Scientist: The target is a transposase IS200-like domain-containing protein from candidate division TA06 bacterium, and the binder is a nanobody.
Target sequence: MKRPRPPHIYVDNADYFLTMATYEHHSLFDTDEKKWLLKTALDHAVNTSGYFLHGWVILCSHLHVLIRITLGATLPGFVSRITGKSGIELNKLDGKPGRRVWYQYWDRCVRNESDFYVRLNYIHQNCVKHGYVDDMSLYLFSSYREYVERHGQKWVDECFRMYPVVDFAPEEGLE
Starting nanobody, our first template, numbered sequentially along the chain: QVQLVESGGGLVQPGRSLRLSCAASGYTLGYYPIAWYRQAPGKQRELVASILGRGSTYYADSVKGRFTISRDNGKNTVYLQMNSLKPEDTAVYYCNVGAQGYWGQGTQVTVSS

The two are predicted to dock like this:
Amino acid sequence: MKRPRPPHIYVDNADYFLTMATYEHHSLFDTDEKKWLLKTALDHAVNTSGYFLHGWVILCSHLHVLIRITLGATLPGFVSRITGKSGIELNKLDGKPGRRVWYQYWDRCVRNESDFYVRLNYIHQNCVKHGYVDDMSLYLFSSYREYVERHGQKWVDECFRMYPVVDFAPEEGLE
Amino acid sequence: QVQLVESGGGLVQPGRSLRLSCAASGYTLGYYPIAWYRQAPGKQRELVASILGRGSTYYADSVKGRFTISRDNGKNTVYLQMNSLKPEDTAVYYCNVGAQGYWGQGTQVTVSS
């Protein structure tokens, strides 16, 4: 089995890339209603923590977020709010009390501007990478459309040109 | 808590200039995405200008060549320099940061004889 998760020393007031995966990679969030249920749990956790949500994508078996955290020690509690709320509500919706919904999460401190935008672009392209859609604008469950609306298509296109998406280490995420 | 405060609006004659400011508190602007919007009475809010990271800028066609967006990270402030103002530029101007769309109350710009 994989080695235990190492202890983290979290950096306060920093950007983090977070990946959360369902148990055994089951496609549990497989309808629009379920994906919005998870988005609601994410938004609640963001509002409660005072974190700043920069980017997000929700897929059937995992979630990626780019967040600014305030106190680093609060990150595990932030994750627990999402997994707790979404797990209970999903199981109620499916009529499966006690089902294990979530497996584990991984986090990475974002080091600089390039790292931030590469990860933001990765988040937005993830639905295409996993074959959900051929065009990022067609996927409702990501922050892509919010960036197009707020900054314009030319801004988004230049962001992808300047900060091309790269693959991240396999043991840190599902891809 | 994140706050955005727009200022620098006013009543000006056509052809004049104004410089709008957006002061941010509760987080550091850094390299985050920033944009200016405007909303005229009875119209939808429209994107005016945006900045990508620390350098690249983008403008609506209606303002290109007349308006300049910039940021001063030392003052944690974003600016919109508006030259050659036209009556069509009359609107409330808002700045916006990030995916969640933090908005201020806006600043009124009125271009009229």
Every structure, contact and binding effect we discuss is a model's prediction, not an experimental result.

Scientist: The first variant carries three mutations: p.Tyr31Ile and p.Pro33Leu in CDR1, and p.Gly53Ile in CDR2. What do the old residues do?

Colleague: Tyr31 hydrogen-bonds to target Asp15, lies against Asn112, Glu113 and Phe116, and makes a backbone hydrogen bond to Tyr117. Pro33 sits among Phe116, Tyr117, Tyr147, His151 and Trp155. Gly53 has only slight contact with Glu113 and Tyr117. The set is predicted to be strongly harmful, so the template stays. The model finds no trustworthy placement, so there are no new contacts to read. Isoleucine cannot make tyrosine's side-chain hydrogen bond, which may contribute, but the three mutations can't be separated.

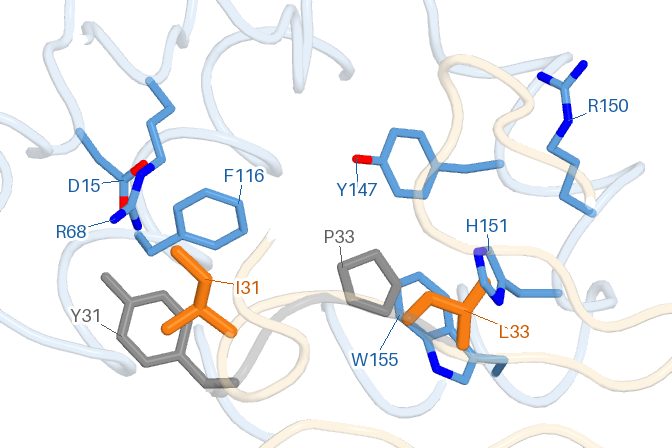
p.Tyr31Ile and p.Pro33Leu laid onto the earlier pose, with old side chains gray, new ones orange and target residues blue, including Asp15, Phe116 and Trp155. Here and below, any dashes link polar atoms that lie close in one sampled model; the text counts only contacts that most of the models share.

Scientist: Next, p.Tyr32His in CDR1 with p.Ile51Val and p.Gly53Thr in CDR2?

Colleague: Tyr32 hydrogen-bonds to target Asp15 and Arg68 and packs against Asp15, His54 and Phe116. Ile51 offers a backbone hydrogen bond to Trp155, and Gly53 does little. The calculation strongly disfavors this variant. Yet His32 keeps both polar partners and adds His54, while Thr53 gains contact with Glu113 and Tyr163. Val51 loses the backbone bond to Trp155. That loss may matter, but the contacts don't really account for so large a drop.

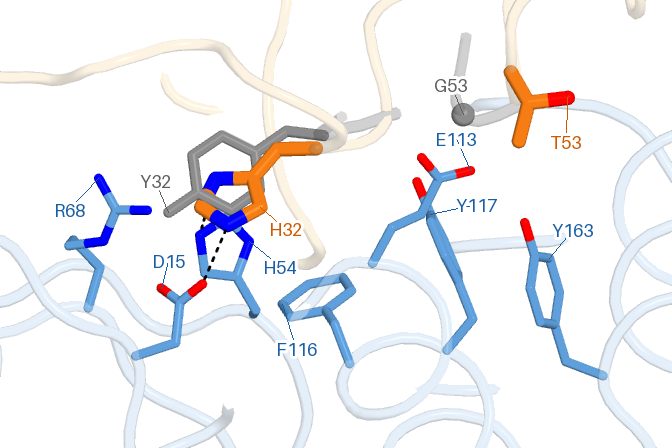
p.Tyr32His and p.Gly53Thr, shown with target residues Asp15, His54, Arg68, Glu113 and Tyr163.

Scientist: What about a single mutation, p.Ile34Ala in CDR1?

Colleague: Ile34 only grazes target His151. Trimming it is predicted to be harmless, and the template doesn't change. Ala34 touches His151 just as lightly, so the likely reason is that this side chain contributes little at the interface.

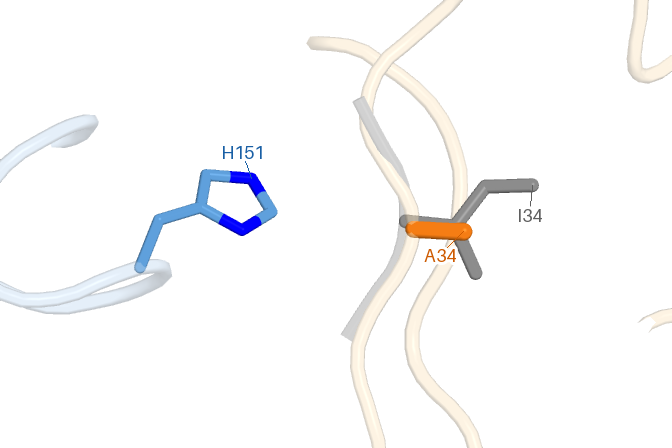
p.Ile34Ala beside target residue His151.

Scientist: And p.Ile51Leu on its own? Both side chains are greasy and equal in size.

Colleague: Ile51 meets the target through its backbone, with a hydrogen bond to Trp155. The mutation is predicted to be helpful, and Leu51 enters the template. The bond to Trp155 remains, and neighboring Gly53 gains a backbone hydrogen bond to target Tyr117. A small shift of the CDR2 loop might explain the gain, but the contacts alone don't settle it.

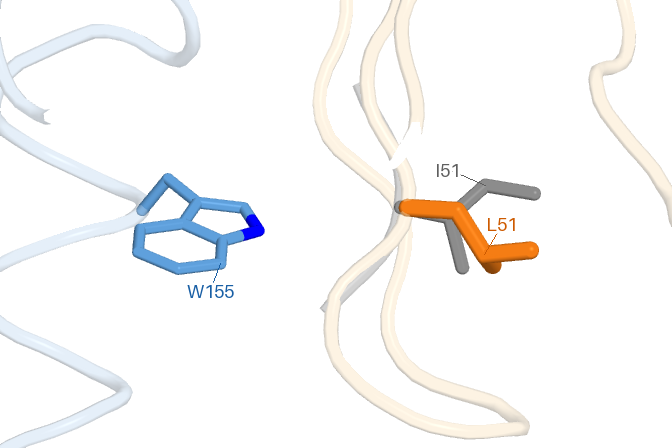
p.Ile51Leu near target residue Trp155.

Scientist: On that template, consider p.Tyr31Phe, p.Leu52Phe and p.Gly101Asp, the last in CDR3.

Colleague: Tyr31 has the contacts described earlier. Leu52 packs against target Tyr117, Trp155, Glu158 and Cys159, while Gly101 just reaches Arg150. Together the mutations are predicted to be harmful, and the template stands. Phe31 keeps its packing but loses the hydrogen bond to Asp15. Phe52 reaches further, to Met162 and Tyr163, and Asp101 forms a salt bridge with Arg150. Added contacts evidently don't guarantee a better prediction. The missing hydroxyl of Tyr31 is one plausible cost, though the variant doesn't isolate it.

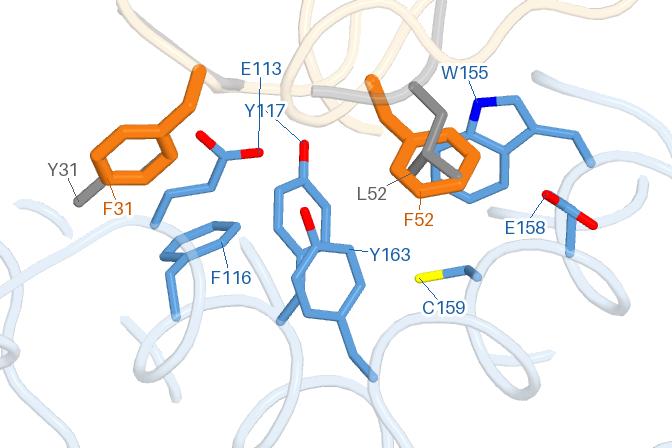
p.Tyr31Phe and p.Leu52Phe among target residues Glu113, Phe116, Tyr117, Trp155 and Tyr163.

Scientist: Now two reductions: p.Tyr58Asn in CDR2 and p.Ala99Gly in CDR3.

Colleague: Tyr58 lies over target Lys154, Trp155 and Glu158. Ala99 packs on His54 and Tyr147 and makes a backbone hydrogen bond to Arg150. This pair is disfavored by the calculation, so neither is kept. Asn58 no longer reaches Glu158. Gly99 keeps backbone hydrogen bonds, to His54 and Arg150, but has no side chain to pack. Lost contact surface at both positions is a reasonable explanation, with the blame unassigned.

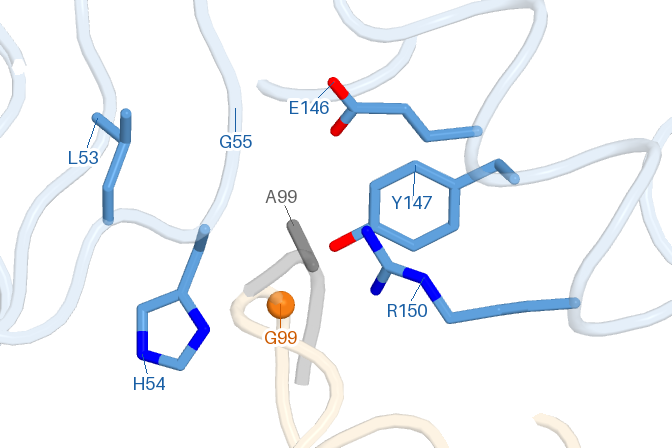
p.Ala99Gly with target residues Leu53, His54, Tyr147 and Arg150.

Scientist: What if the same two positions change differently, with p.Tyr58Lys and p.Ala99Leu, plus p.Asn96Tyr in CDR3?

Colleague: Asn96 makes only marginal contact with target Arg150; the other two are as before. The combination is predicted to be helpful, and all three mutations join the template. Lys58 forms a salt bridge with Glu158. Tyr96 hydrogen-bonds to Arg150 and packs on it and His151. Leu99 fills in against Leu53, His54, Ser143, Glu146 and Tyr147. Larger side chains in CDR3 probably bury more surface, but the variant can't say which mutation matters most.

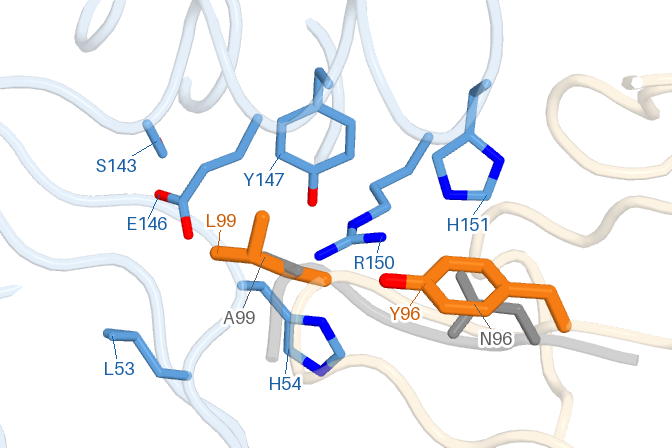
p.Asn96Tyr and p.Ala99Leu with target residues Leu53, His54, Tyr147, Arg150 and His151.

Scientist: From there, p.Tyr31Leu, p.Ser56Asp in CDR2 and p.Tyr96Asp?

Colleague: Tyr31 still holds Asp15 and its neighbors, Ser56 hydrogen-bonds to target Glu158 and touches Met162, and Tyr96 engages Arg150 and His151. The prediction is strongly harmful, leaving the template alone. The modelled complex is too uncertain to give new contacts. Asp56 would put a negative charge near Glu158, a likely source of repulsion, but all three changes are entangled.

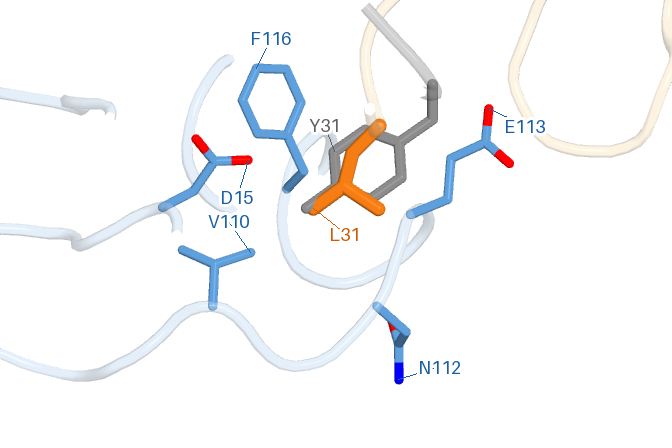
p.Tyr31Leu near target residues Asp15, Asn112, Glu113 and Phe116.

Scientist: Then p.Leu51Ile, which restores the starting residue, with p.Leu52Phe and p.Leu99Ala?

Colleague: Leu51 has its backbone bond to target Trp155. Leu52 now reaches Tyr163 as well as Tyr117, Trp155, Glu158 and Cys159, and Leu99 has its broad CDR3 packing. The calculation strongly disfavors the set. Ile51 loses the backbone bond, Phe52 adds Met162, and Ala99 is left with Tyr147 alone. The shrunken contact at position 99 may well contribute, though not provably by itself.

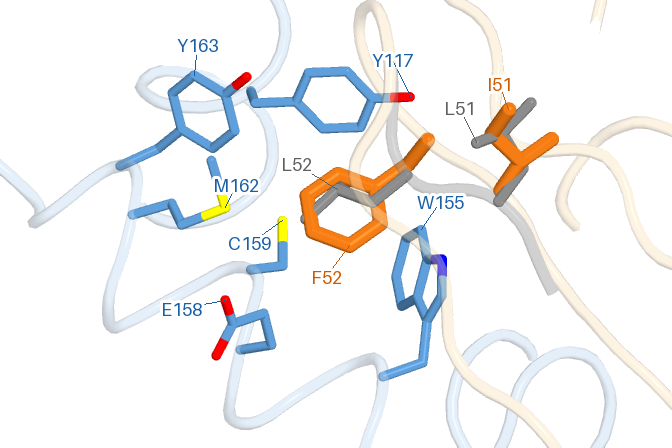
p.Leu51Ile and p.Leu52Phe around target residues Tyr117, Trp155, Cys159, Met162 and Tyr163.

Scientist: Does charge matter in CDR2? Take p.Arg54Lys and p.Lys58Glu.

Colleague: Arg54 uses its backbone to hydrogen-bond target Glu113, and Lys58 pairs with Glu158 while packing on Lys154. This variant is predicted to be harmless, with no gain to carry forward. Lys54 keeps the backbone bond. Glu58 rests on Lys154 but sits close to the like-charged Glu158. Attraction to Lys154 may offset that repulsion, as this patch offers both charges.

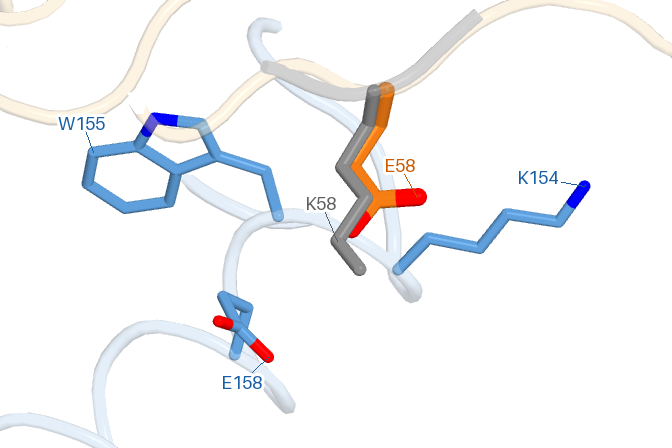
p.Lys58Glu between target residues Lys154, Trp155 and Glu158.

Scientist: Next, p.Tyr31Phe again, now with p.Tyr96Asn.

Colleague: The starting points are Tyr31's hydrogen bond to target Asp15 and Tyr96's bond and packing at Arg150 and His151. The pair is predicted to be harmful, and the template is retained. Phe31 keeps everything except the Asp15 bond. Asn96 still hydrogen-bonds to Arg150 but loses its packing. The likely cost is a lost polar contact at one site and a lost aromatic surface at the other, in unknown proportion.

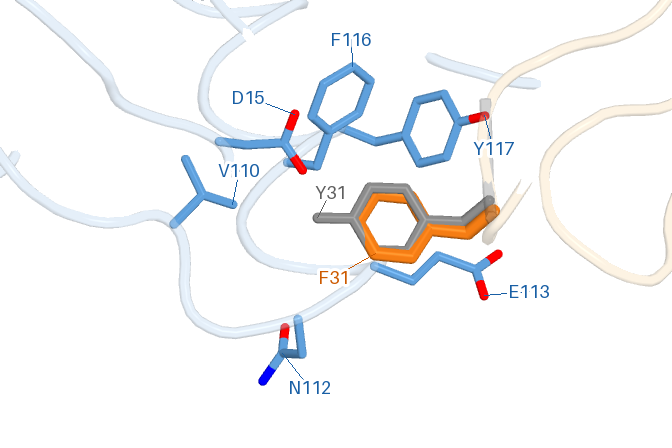
p.Tyr31Phe with target residues Asp15, Asn112, Glu113, Phe116 and Tyr117.

Scientist: And p.Thr28Ser and p.Tyr32Asp in CDR1, with p.Gly98Ile in CDR3?

Colleague: Thr28 grazes target Arg68, Tyr32 bonds to Asp15 and Arg68, and Gly98 makes a backbone hydrogen bond to His151. Together they are strongly disfavored, and the template holds. No reliable pose emerges. Asp32 would bring a negative charge toward Asp15, so repulsion is a fair suspicion, but bulky Ile98 could be equally to blame.

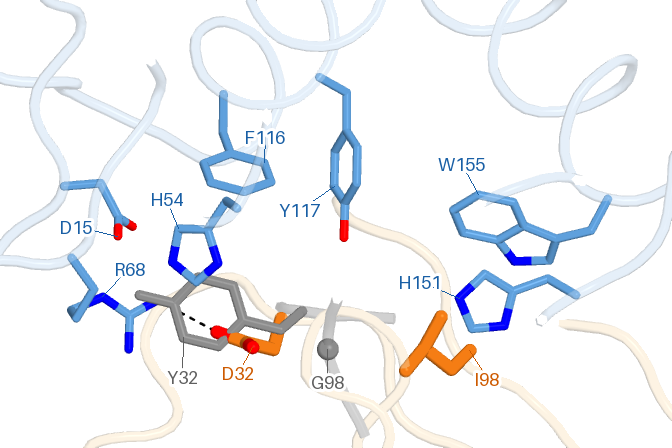
p.Tyr32Asp and p.Gly98Ile with target residues Asp15, Arg68, Phe116 and His151.

Scientist: How about p.Tyr32Asn with p.Leu51Tyr and p.Leu52Gly?

Colleague: This touches Tyr32's polar and aromatic contacts, Leu51's backbone bond to target Trp155 and Leu52's packing around Trp155 and Cys159. It is predicted to be strongly harmful, so nothing changes in the template. Again the model can't place the binder with confidence. Gly52 has no side chain to fill the space left by leucine, a probable contributor among three.

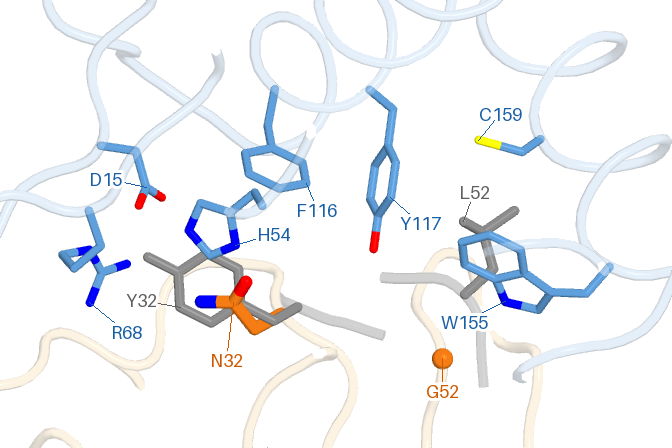
p.Tyr32Asn and p.Leu52Gly with target residues Asp15, Arg68, Tyr117, Trp155 and Cys159.

Scientist: Could a positive charge suit Asp15? Consider p.Tyr32Arg with p.Ile34Ser.

Colleague: Tyr32 contacts Asp15, Arg68, His54 and Phe116 on the target; Ile34 merely brushes His151. The variant is predicted to be harmful and isn't adopted. Arg32 does form a salt bridge with Asp15 and still packs on His54 and Phe116, but its bond to Arg68 is gone. Two positive charges near each other may offset the benefit. Ser34 touches His151 as weakly as before.

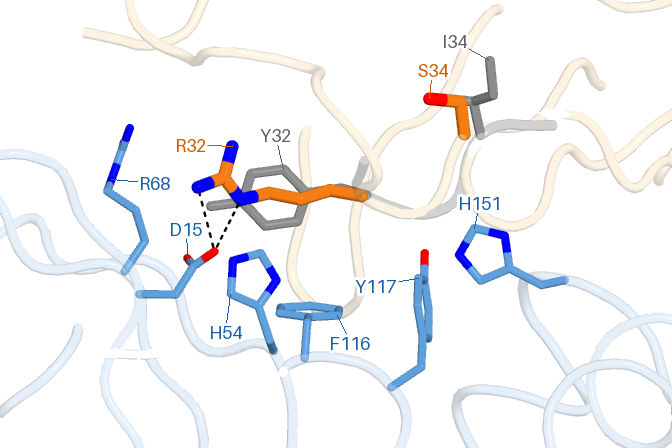
p.Tyr32Arg and p.Ile34Ser with target residues Asp15, His54, Arg68, Phe116 and His151.

Scientist: Then p.Tyr32Phe alone, which removes just the hydroxyl.

Colleague: That hydroxyl supports the hydrogen bonds to target Asp15 and Arg68. Removing it is predicted to be strongly harmful, and the template keeps Tyr32. Phe32 still packs on His54, Arg68 and Phe116, but both side-chain hydrogen bonds vanish. Framework Tyr37 also loses its bonds to the backbone of Glu149 and Arg150. As a single mutation, this points fairly directly to the hydroxyl's importance.

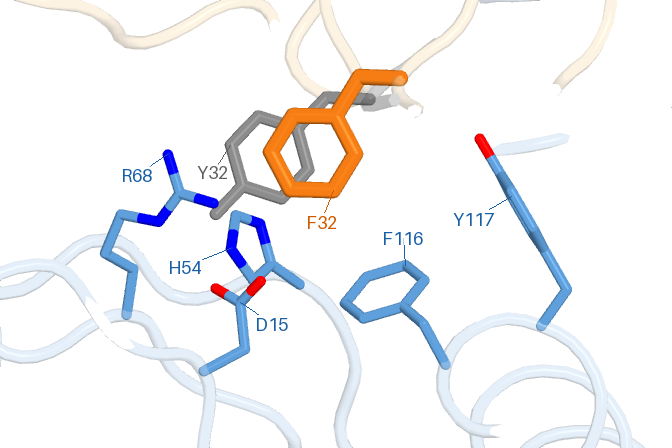
p.Tyr32Phe with target residues Asp15, His54, Arg68 and Phe116.

Scientist: Back in CDR2, p.Leu52Met and p.Lys58Tyr, the second restoring the original tyrosine?

Colleague: Leu52 packs on target Tyr117, Trp155, Glu158, Cys159 and Tyr163, while Lys58 has its salt bridge to Glu158. The pair is predicted to be helpful, and both mutations enter the template. Met52 covers the same residues as leucine. Tyr58 trades the salt bridge for packing on Lys154 and Trp155, and Ser50 gains a hydrogen bond to His151. Aromatic contact with Trp155 may outweigh the lost charge pair, but the two mutations aren't separated.

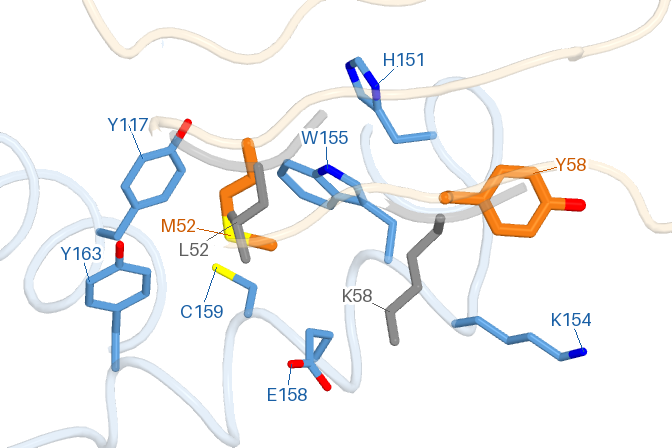
p.Leu52Met and p.Lys58Tyr with target residues Tyr117, Lys154, Trp155, Glu158 and Cys159.

Scientist: And p.Tyr32Trp, a larger aromatic?

Colleague: Tyr32 still bonds to target Asp15 and Arg68. The mutation is disfavored by the calculation, so tyrosine stays. Trp32 hydrogen-bonds to Asp15 and His54 and spreads over Phe52, His54, Arg68 and Phe116. Meanwhile Pro33 loses Tyr147 and His151, and Ser50 loses its packing on His151. The extra bulk probably disturbs neighboring contacts.

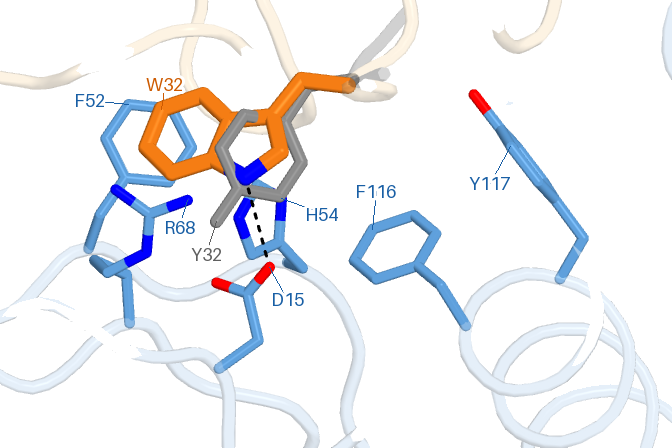
p.Tyr32Trp with target residues Asp15, Phe52, His54, Arg68 and Phe116.

Scientist: Which design stands at the end?

Colleague: The template with Leu51, Met52, Tyr96 and Leu99, which the calculation strongly favors over the start.
Final sequence: QVQLVESGGGLVQPGRSLRLSCAASGYTLGYYPIAWYRQAPGKQRELVASLMGRGSTYYADSVKGRFTISRDNGKNTVYLQMNSLKPEDTAVYYCYVGLQGYWGQGTQVTVSS

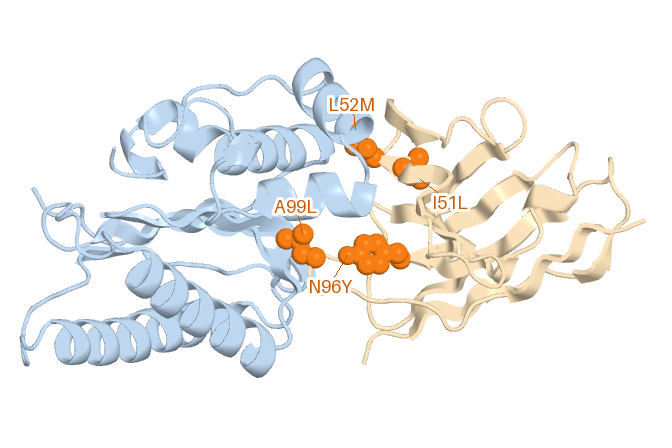
The whole final complex, with the target pale blue, the binder pale orange and side chains that differ from the start as orange spheres.

Scientist: So what does this target want from a binder?

Colleague: The predictions favor tyrosine at position 32, where its hydroxyl meets Asp15 and Arg68 and its ring meets His54 and Phe116. Phenylalanine and tryptophan each fail to match it alone, and every other replacement loses in company. Tyr31 also looks worth keeping for Asp15, though it was never tested singly.

In CDR2, leucine at 51 is favored on its own. Position 52 appears to want a flexible, greasy side chain against Tyr117, Trp155 and Cys159; methionine arrives in a helpful pair, while phenylalanine and glycine appear only in losing sets. Position 58 tolerates several chemistries, with tyrosine in the final design.

In CDR3, the predictions favor tyrosine at 96 for Arg150 and leucine at 99 for the pocket around His54 and Tyr147. Smaller residues at either site occur only in disfavored combinations. Position 34 can shrink to alanine without predicted cost.

What to avoid is less certain: negative charge near Asp15 or Glu158, and bulk at Gly53 or Gly98, appear only in mixed losing variants. Nor is a new salt bridge or a longer contact list enough; Arg32, Asp101 and Trp32 all gain contacts in variants that are predicted to be worse.